# Reshaping a minibinder for a chagasin domain protein

The target is the proteinase inhibitor I42 chagasin domain-containing protein from Streptosporangiales.

Target sequence: MKYRTGIAALALASAGLVAGCGPESAVSDYGKVVAGGINRTSEVRVTPGQRFSLAVEENASVGDSWRMGALPDPKVASFISAEYESESSDPEVTGGGGVRYFVFNAKQRGTAVVTVTNCWRCGADRVPADQQSRNSSGDATFRITVE

Starting binder: MSKKIYRIVVLMYNEYDEDQFLHVMLEFEDDKGRPKYATLEIDNLTKEEYDEYKDILRDFLKKLAEKYGAEYKEEVLD

Folding the sequences together gives this model.
């Protein structure tokens, strides 16, 4: 088909290289934002082509560290990057919390489940180090419907 | 400026699927130790392009994972 190459090139340029690398995140469009948290399942309803983000509260100074779980089917929800916004814009405030955003593009109609995990005070091995860490660690679940 | 990549995930489709995608995720830390992600997606591939490009990417990404001591994972989607 004469349009196949053009579509593939455009999708590659727009989808794969926008990730938030570097000192400041390049991704600033979070789209529709849905908040979640440990032991919660949040419903997310979006349409094909819509940018959306899964948001969790994160205070790294007290031990929070949210990470992406298993990737969903990218034909339904394509993961782009994770971005952080602090609660305070005052540079003299340290140790404050903020929000971590896991940013996606909705693609084809369908459903997907995304899990992100807070590993509280897990250290370099990224597994809970003791019982307190295990008790305070856990998953936030998001059920995505692209319709 | 990332110091360390610690997880690389390559998503692939079953060889019988009509549409062929390659989706790669790199999980690394920035200079402040925060988790960061970079992704690459190549879609609308012919079967022949998919087979060729996946072999090139897998070879490169396995070497990259070995260099950084990163977890390397391939997942086949239905």
């Amino acid at each position: 088909m004469k349009y196949r190459t053009g579509i593939a090139a455009l999708a590659l340029a727009s989808a794969g290289l926008v990730a938030g690398c570097g000192p400041e995140s390049a991704v600033s469009d979070y789209g529709k934002v849905v908040a979640g948290g440990i032991n919660r399942t949040s419903e997310v309803r979006v349409t094909p082509g819509q940018r959306f983000s899964l948001a969790v509260e994160e205070n790294a100074s007290v031990g929070d560290s949210w990470r992406m779980g298993a990737l969903p089917d990218p034909k339904v929800a394509s993961f782009i990057s994770a971005e952080y916004e602090s609660e305070s814009s005052d540079p003299e405030v340290t140790g404050g919390g903020g929000v971590r955003y896991f940013v996606f593009n909705a693609k084809q109609r369908g459903t997907a489940v995304v899990t992100v995990t807070n590993c509280w005070r897990c250290g370099a091995d990224r597994v809970p180090a003791d019982q307190q860490s295990r008790n305070s660690s856990g998953d936030a679940t998001f059920r995505i419907t692209v319709e | 400026m990332s110091k360390k990549i610690y997880r690389i995930v390559v998503l692939m489709y079953n060889e019988y699927d009509e549409d062929q995608f390659l989706h790669v995720m790199l999980e690394f830390e920035d200079d402040k130790g925060r988790p960061k992600y970079a992704t690459l997606e190549i879609d609308n591939l012919t079967k022949e392009e998919y087979d060729e490009y996946k072999d090139i990417l897998r070879d490169f990404l396995k070497k990259l994972a070995e260099k950084y001591g990163a977890e390397y994972k391939e997942e086949v989607l239905d």

All structures and binding effects described here are computed predictions, not measurements.

## Flanking strands and charged positions

Y13M with T39I is evaluated against the starting binder, our first incumbent, and the predicted effect is unfavorable. Binder Tyr13 hydrogen-bonds to target Asp73 and rests against Pro74 and Lys75, whereas Met13 finds no lasting contact. Binder Ile39 still meets target Phe79 but, lacking a hydroxyl, loses threonine's hydrogen bond to the Ile80 backbone. Either loss could be responsible.

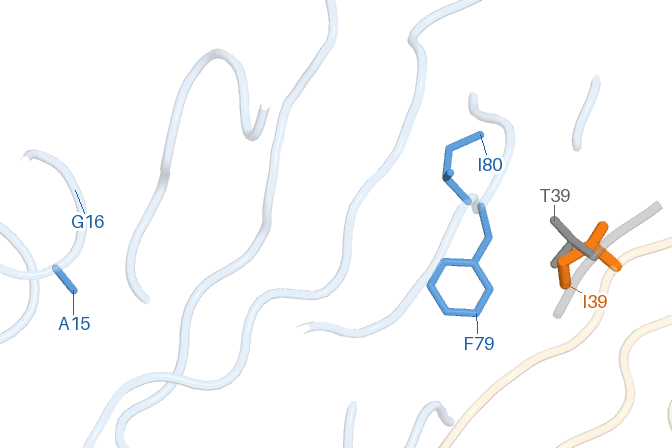
T39I near target Phe79 and Ile80, with the old side chain gray, the new one orange and target residues blue. In every panel, a dashed line is a polar contact in that particular model; the text follows the consensus of the predictions, so the two can differ.

If you make Y13W, R34E, E41G and N44D, predicted binding goes down sharply. The binder can no longer be placed reliably, so its new contacts are unknown. Glycine cannot reproduce binder Glu41's hydrogen bond to target Ser78 or its salt bridge with Lys107, but the other changes may share the blame.

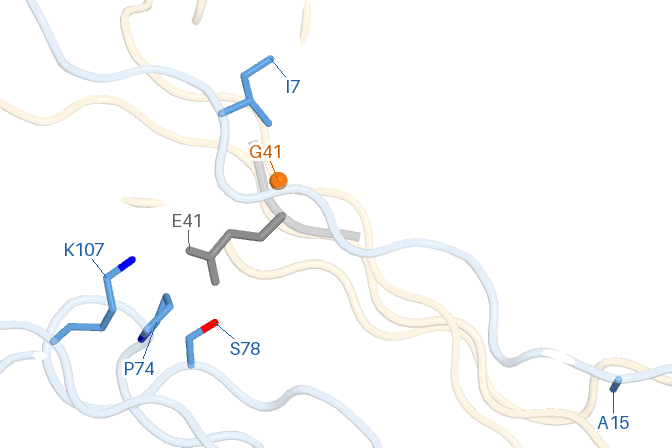
E41G near target Ser78 and Lys107.

E27S greatly weakens predicted binding. Binder Glu27 only grazes target Arg67 and Met68, so its direct contacts do not explain such a drop. With serine the binder shifts, and its Tyr6 and Arg7 lose their hydrogen bonds to those same target residues.

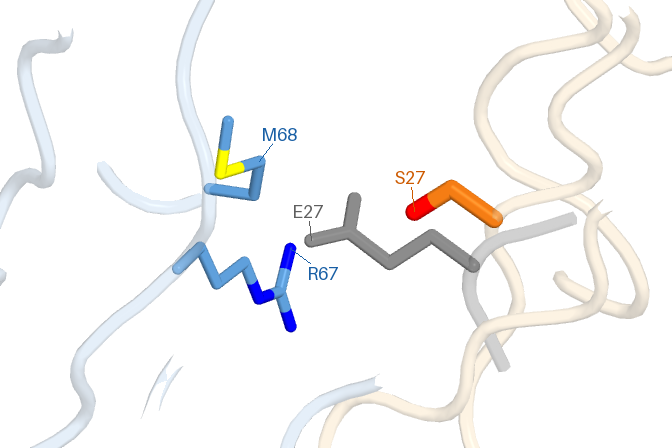
E27S near target Arg67 and Met68.

Y6K with D43G is evaluated, and the computed call is neutral. Binder Lys6 gives up tyrosine's contacts with target Arg67 and Arg126, while Gly43 replaces an aspartate that hardly reaches the target. A new salt bridge from binder Glu27 to target Arg67 may compensate. The incumbent stays.

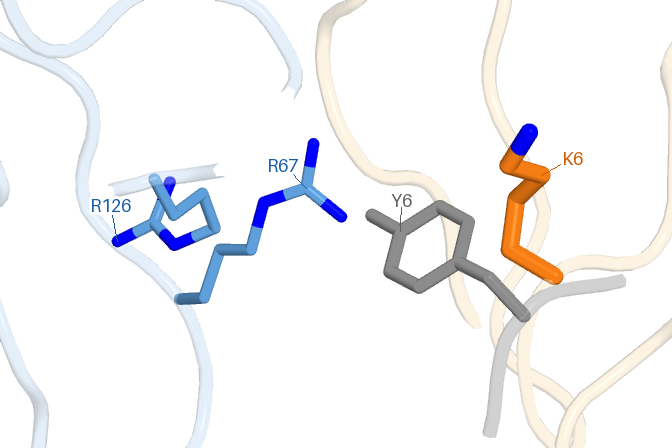
Y6K near target Arg67 and Arg126.

## The hydrophobic center and its surroundings

If you make Y6L and M25L, expected binding goes down. Binder Leu6 loses tyrosine's contacts, while Leu25 sits against target Leu71 and Phe79 as methionine does. Binder Thr39 also slips out of its packing with target Ile80. Branched leucine may fit the center less well than flexible methionine, although neither change is tested alone.

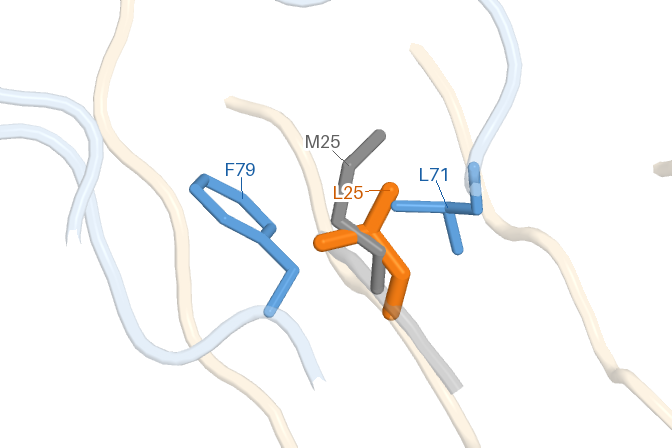
M25L near target Leu71 and Phe79.

D19A with L40G leaves modelled binding essentially unchanged. Both original binder residues merely brush the target, Asp19 at Lys75 and Leu40 at Leu12, so there is probably little to lose. Binder Glu15 gains a salt bridge with target Lys75, but the design is not kept.

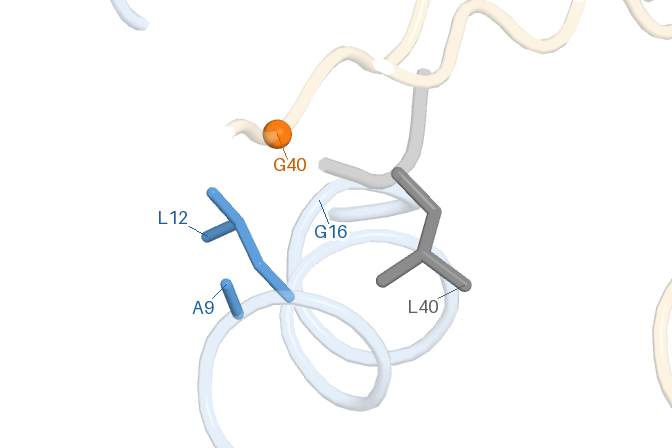
L40G near target Ala9, Leu12 and Gly16.

E29V, R34K, Y37F and T39S are evaluated together, and the prediction is strongly unfavorable. No dependable bound arrangement emerges. In the incumbent, binder Glu29 pairs with target Arg67, and binder Tyr37 hydrogen-bonds to the target's Met68 backbone. Valine lacks the charge and phenylalanine the hydroxyl, both plausible costs that this design cannot separate from the other changes.

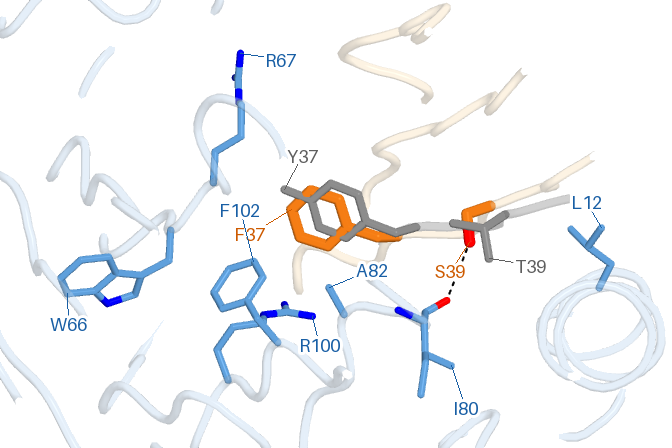
Y37F and T39S near target Arg67, Ile80 and Ala82.

If you make D43M, predicted binding stays about level. Binder Met43 reaches target Pro74 and Lys75, and binder Met12 now meets target Leu71 and Pro74. However, binder Val9 leaves target Leu71, and binder Tyr6 leaves target Arg67. Gains and losses appear to cancel, and the incumbent holds.

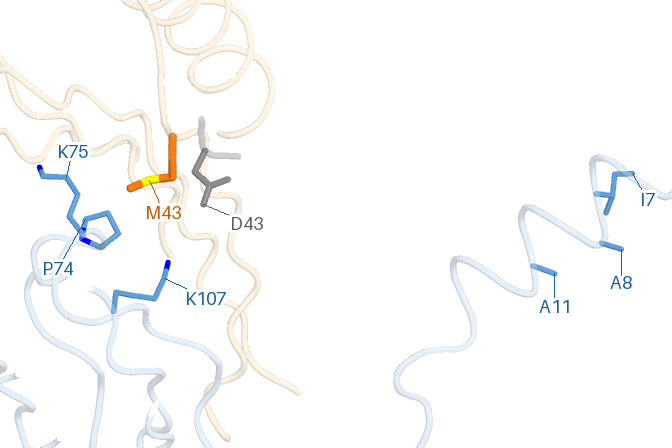
D43M near target Pro74, Lys75 and Lys107.

V9A with Y37F severely weakens computed binding. With no trustworthy placement of this design, the incumbent's contacts are our only guide. Alanine shortens the binder side chain that rests on target Leu71, and phenylalanine removes the hydroxyl available to the target's Met68 backbone. Weakening both anchors at once may be too much.

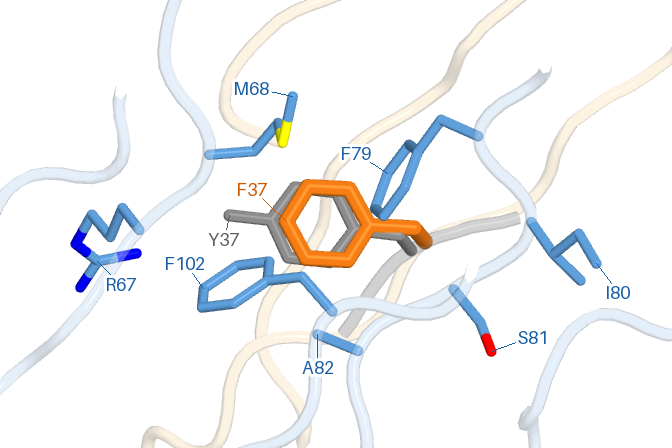
Y37F laid onto the earlier design's pose, near target Met68, Phe79 and Ala82.

## Around the target's proline loop

L11Q with I42L is evaluated, and the predicted effect is favorable. Binder Gln11 preserves leucine's packing against target Leu71 and Pro74 and adds a hydrogen bond to the Pro72 backbone. Glutamine can lay its methylenes on a nonpolar surface while offering its amide to a carbonyl. Binder position 42 has no stable contact before or after, so Gln11 is the more obvious explanation, though unproven. Both changes enter the new incumbent, even though its Tyr6 loses contact with target Arg67.

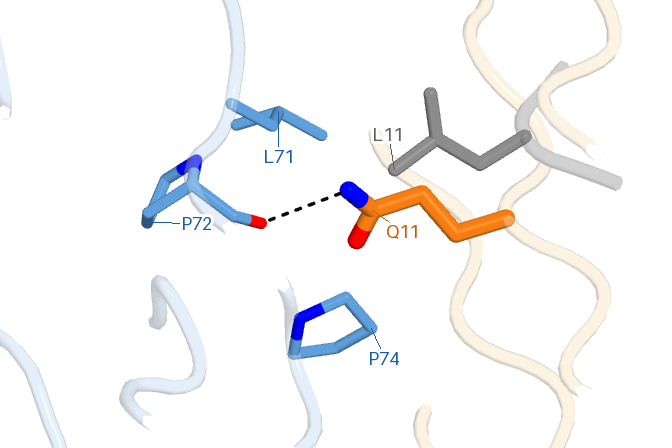
L11Q near target Leu71, Pro72 and Pro74.

If you make F21L in this incumbent, predicted binding goes up. Binder Phe21 lies against target Pro74 alone, whereas Leu21 touches both Pro74 and Lys75. A smaller aliphatic group may fit better between the proline ring and lysine's hydrocarbon stem. The change is carried forward.

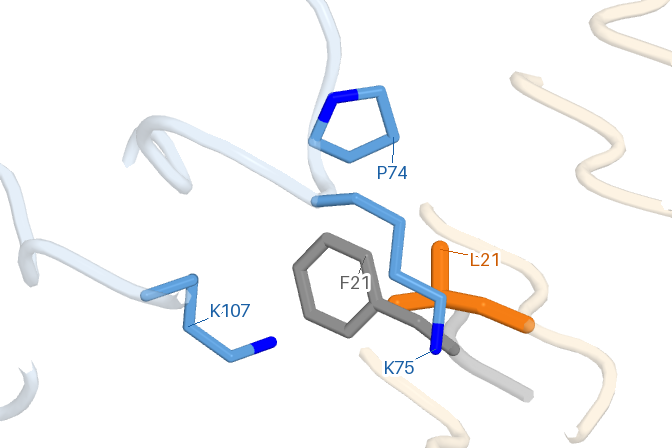
F21L near target Pro74, Lys75 and Lys107.

## The binder's third strand and the target's arginines

A38K leaves expected binding about the same. Binder Ala38 only skims target Ala13, and lysine likewise skims target Gly16. The added charge finds no partner, which may explain the indifference, and alanine stays.

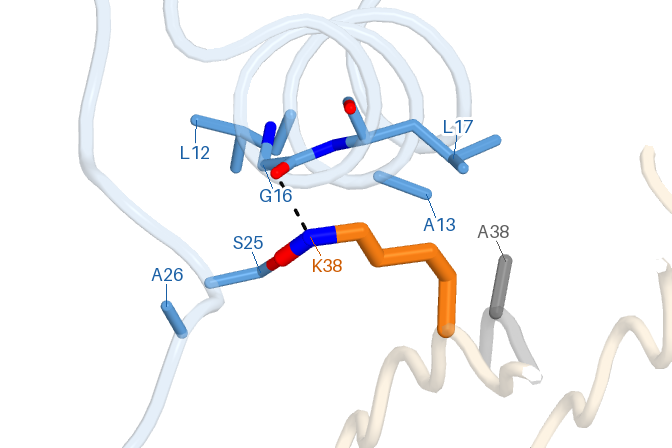
A38K near target Ala13 and Gly16.

Y13V, Q20N, P35A and N44G are evaluated together, and the computed call is favorable. Binder Val13 contacts target Pro74 and Lys75, where the incumbent's tyrosine now reaches only Lys75. Binder Ala35 keeps proline's packing against target Arg67 and adds a hydrogen bond from its own backbone to target Arg100, perhaps because removing the ring frees the chain.

Next door, binder Arg34 gains a salt bridge with target Glu58 and leans on Tyr84, while binder Glu15 settles against target Lys75. Binder Asn20 and Gly44 make no persistent contact. No single change can claim the credit, and all four pass into the new incumbent.

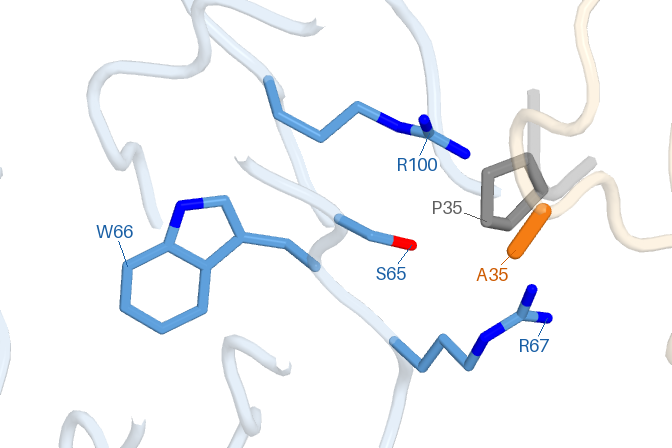
P35A near target Arg67 and Arg100.

If you make E27S now, modelled binding falls steeply. In this incumbent, binder Glu27 forms a salt bridge with target Arg126. Short, uncharged serine loses that link, and the binder adopts a different pose.

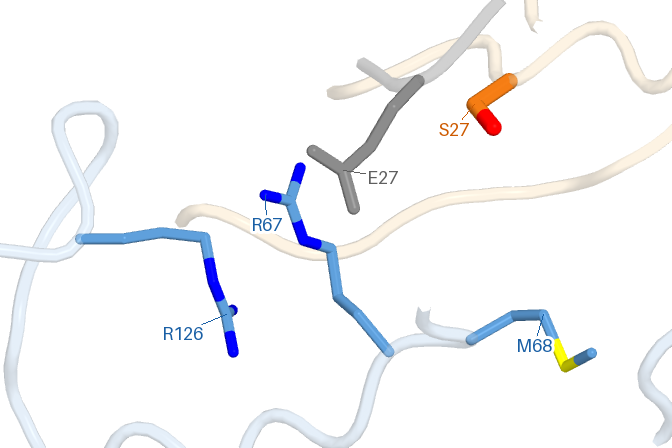
E27S near target Arg67, Met68 and Arg126.

E27Q greatly weakens predicted binding. Binder Gln27 loses the bridge to target Arg126 and only grazes Arg67 and Met68, again in a different pose. Glutamine is about the size of glutamate, which points to charge as the requirement. Longer-range attraction to the target's arginines could also explain why the starting binder needs Glu27 even without the bridge.

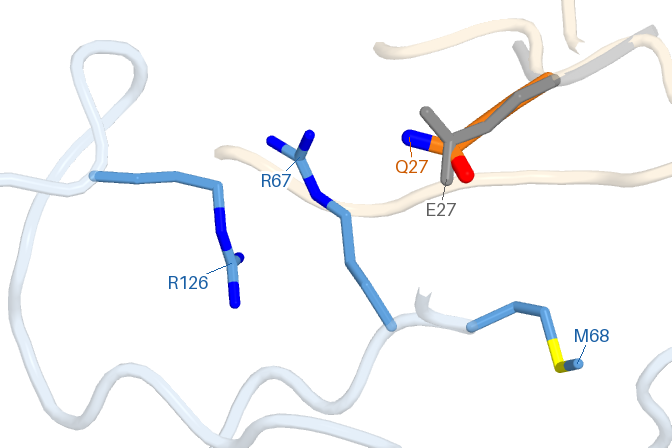
E27Q near target Arg67, Met68 and Arg126.

## The binder's loops and the target's Met68 backbone

E18D with D78N is evaluated, and the prediction is neutral. Neither binder loop position holds a contact with the target before or after. A salt bridge appears between binder Asp19 and target Lys75 without evident benefit, and the incumbent remains.

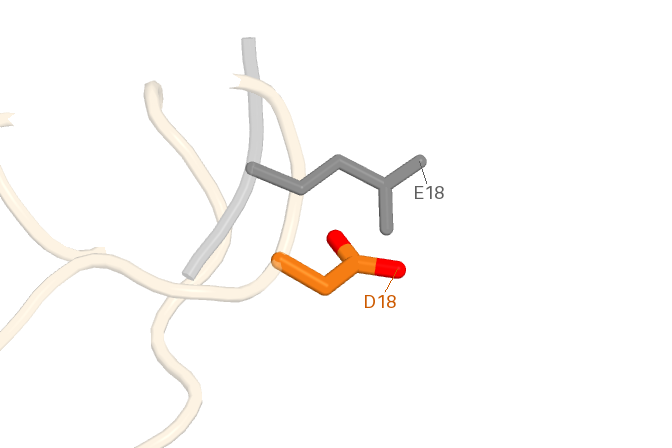
E18D, with no target residue close enough to draw.

If you make Y37F alone, predicted binding goes down. Binder Phe37 retains the ring's contacts with target Met68, Phe79 and Ala82 but loses the hydrogen bond to the Met68 backbone. Only the hydroxyl differs, so that bond is the likely cause, and its loss may contribute to both earlier designs containing Y37F. Tyrosine stays.

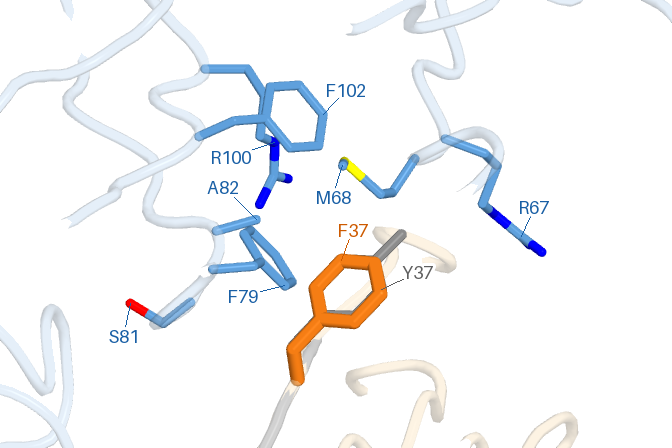
Y37F near target Met68, Phe79 and Ala82.

## The whole interface

The best design carries L11Q, Y13V, Q20N, F21L, P35A, I42L and N44G, and is predicted to bind far better than the starting binder.

Final sequence: MSKKIYRIVVQMVNEYDEDNLLHVMLEFEDDKGRAKYATLELDGLTKEEYDEYKDILRDFLKKLAEKYGAEYKEEVLD

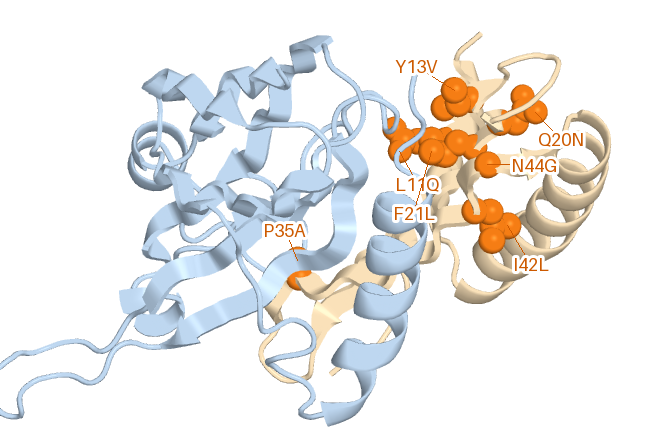
The final complex, with the target pale blue, the binder pale orange and side chains that differ from the start as orange spheres.

The predictions favor a binder that covers target Met68, Leu71 and Phe79 with nonpolar surface while hydrogen-bonding to the nearby backbone. Binder Tyr37 does both and has the clearest support. Binder Val9, Met25 and Thr39 share this patch, although their replacements lose only in company with other changes.

Facing target Arg67 and Arg126, the predictions favor negative charge, especially binder Glu27, with Glu29 alongside. At the target's Pro72 to Lys75 loop, they prefer leucine to phenylalanine at binder position 21. Grouped changes also support an amide at binder position 11, compact valine at 13 and alanine at 35.

Above all, the predictions argue against neutralizing binder Glu27 or removing the Tyr37 hydroxyl. They give little reason to chase extra salt bridges to target Lys75, or new packing that costs existing contacts.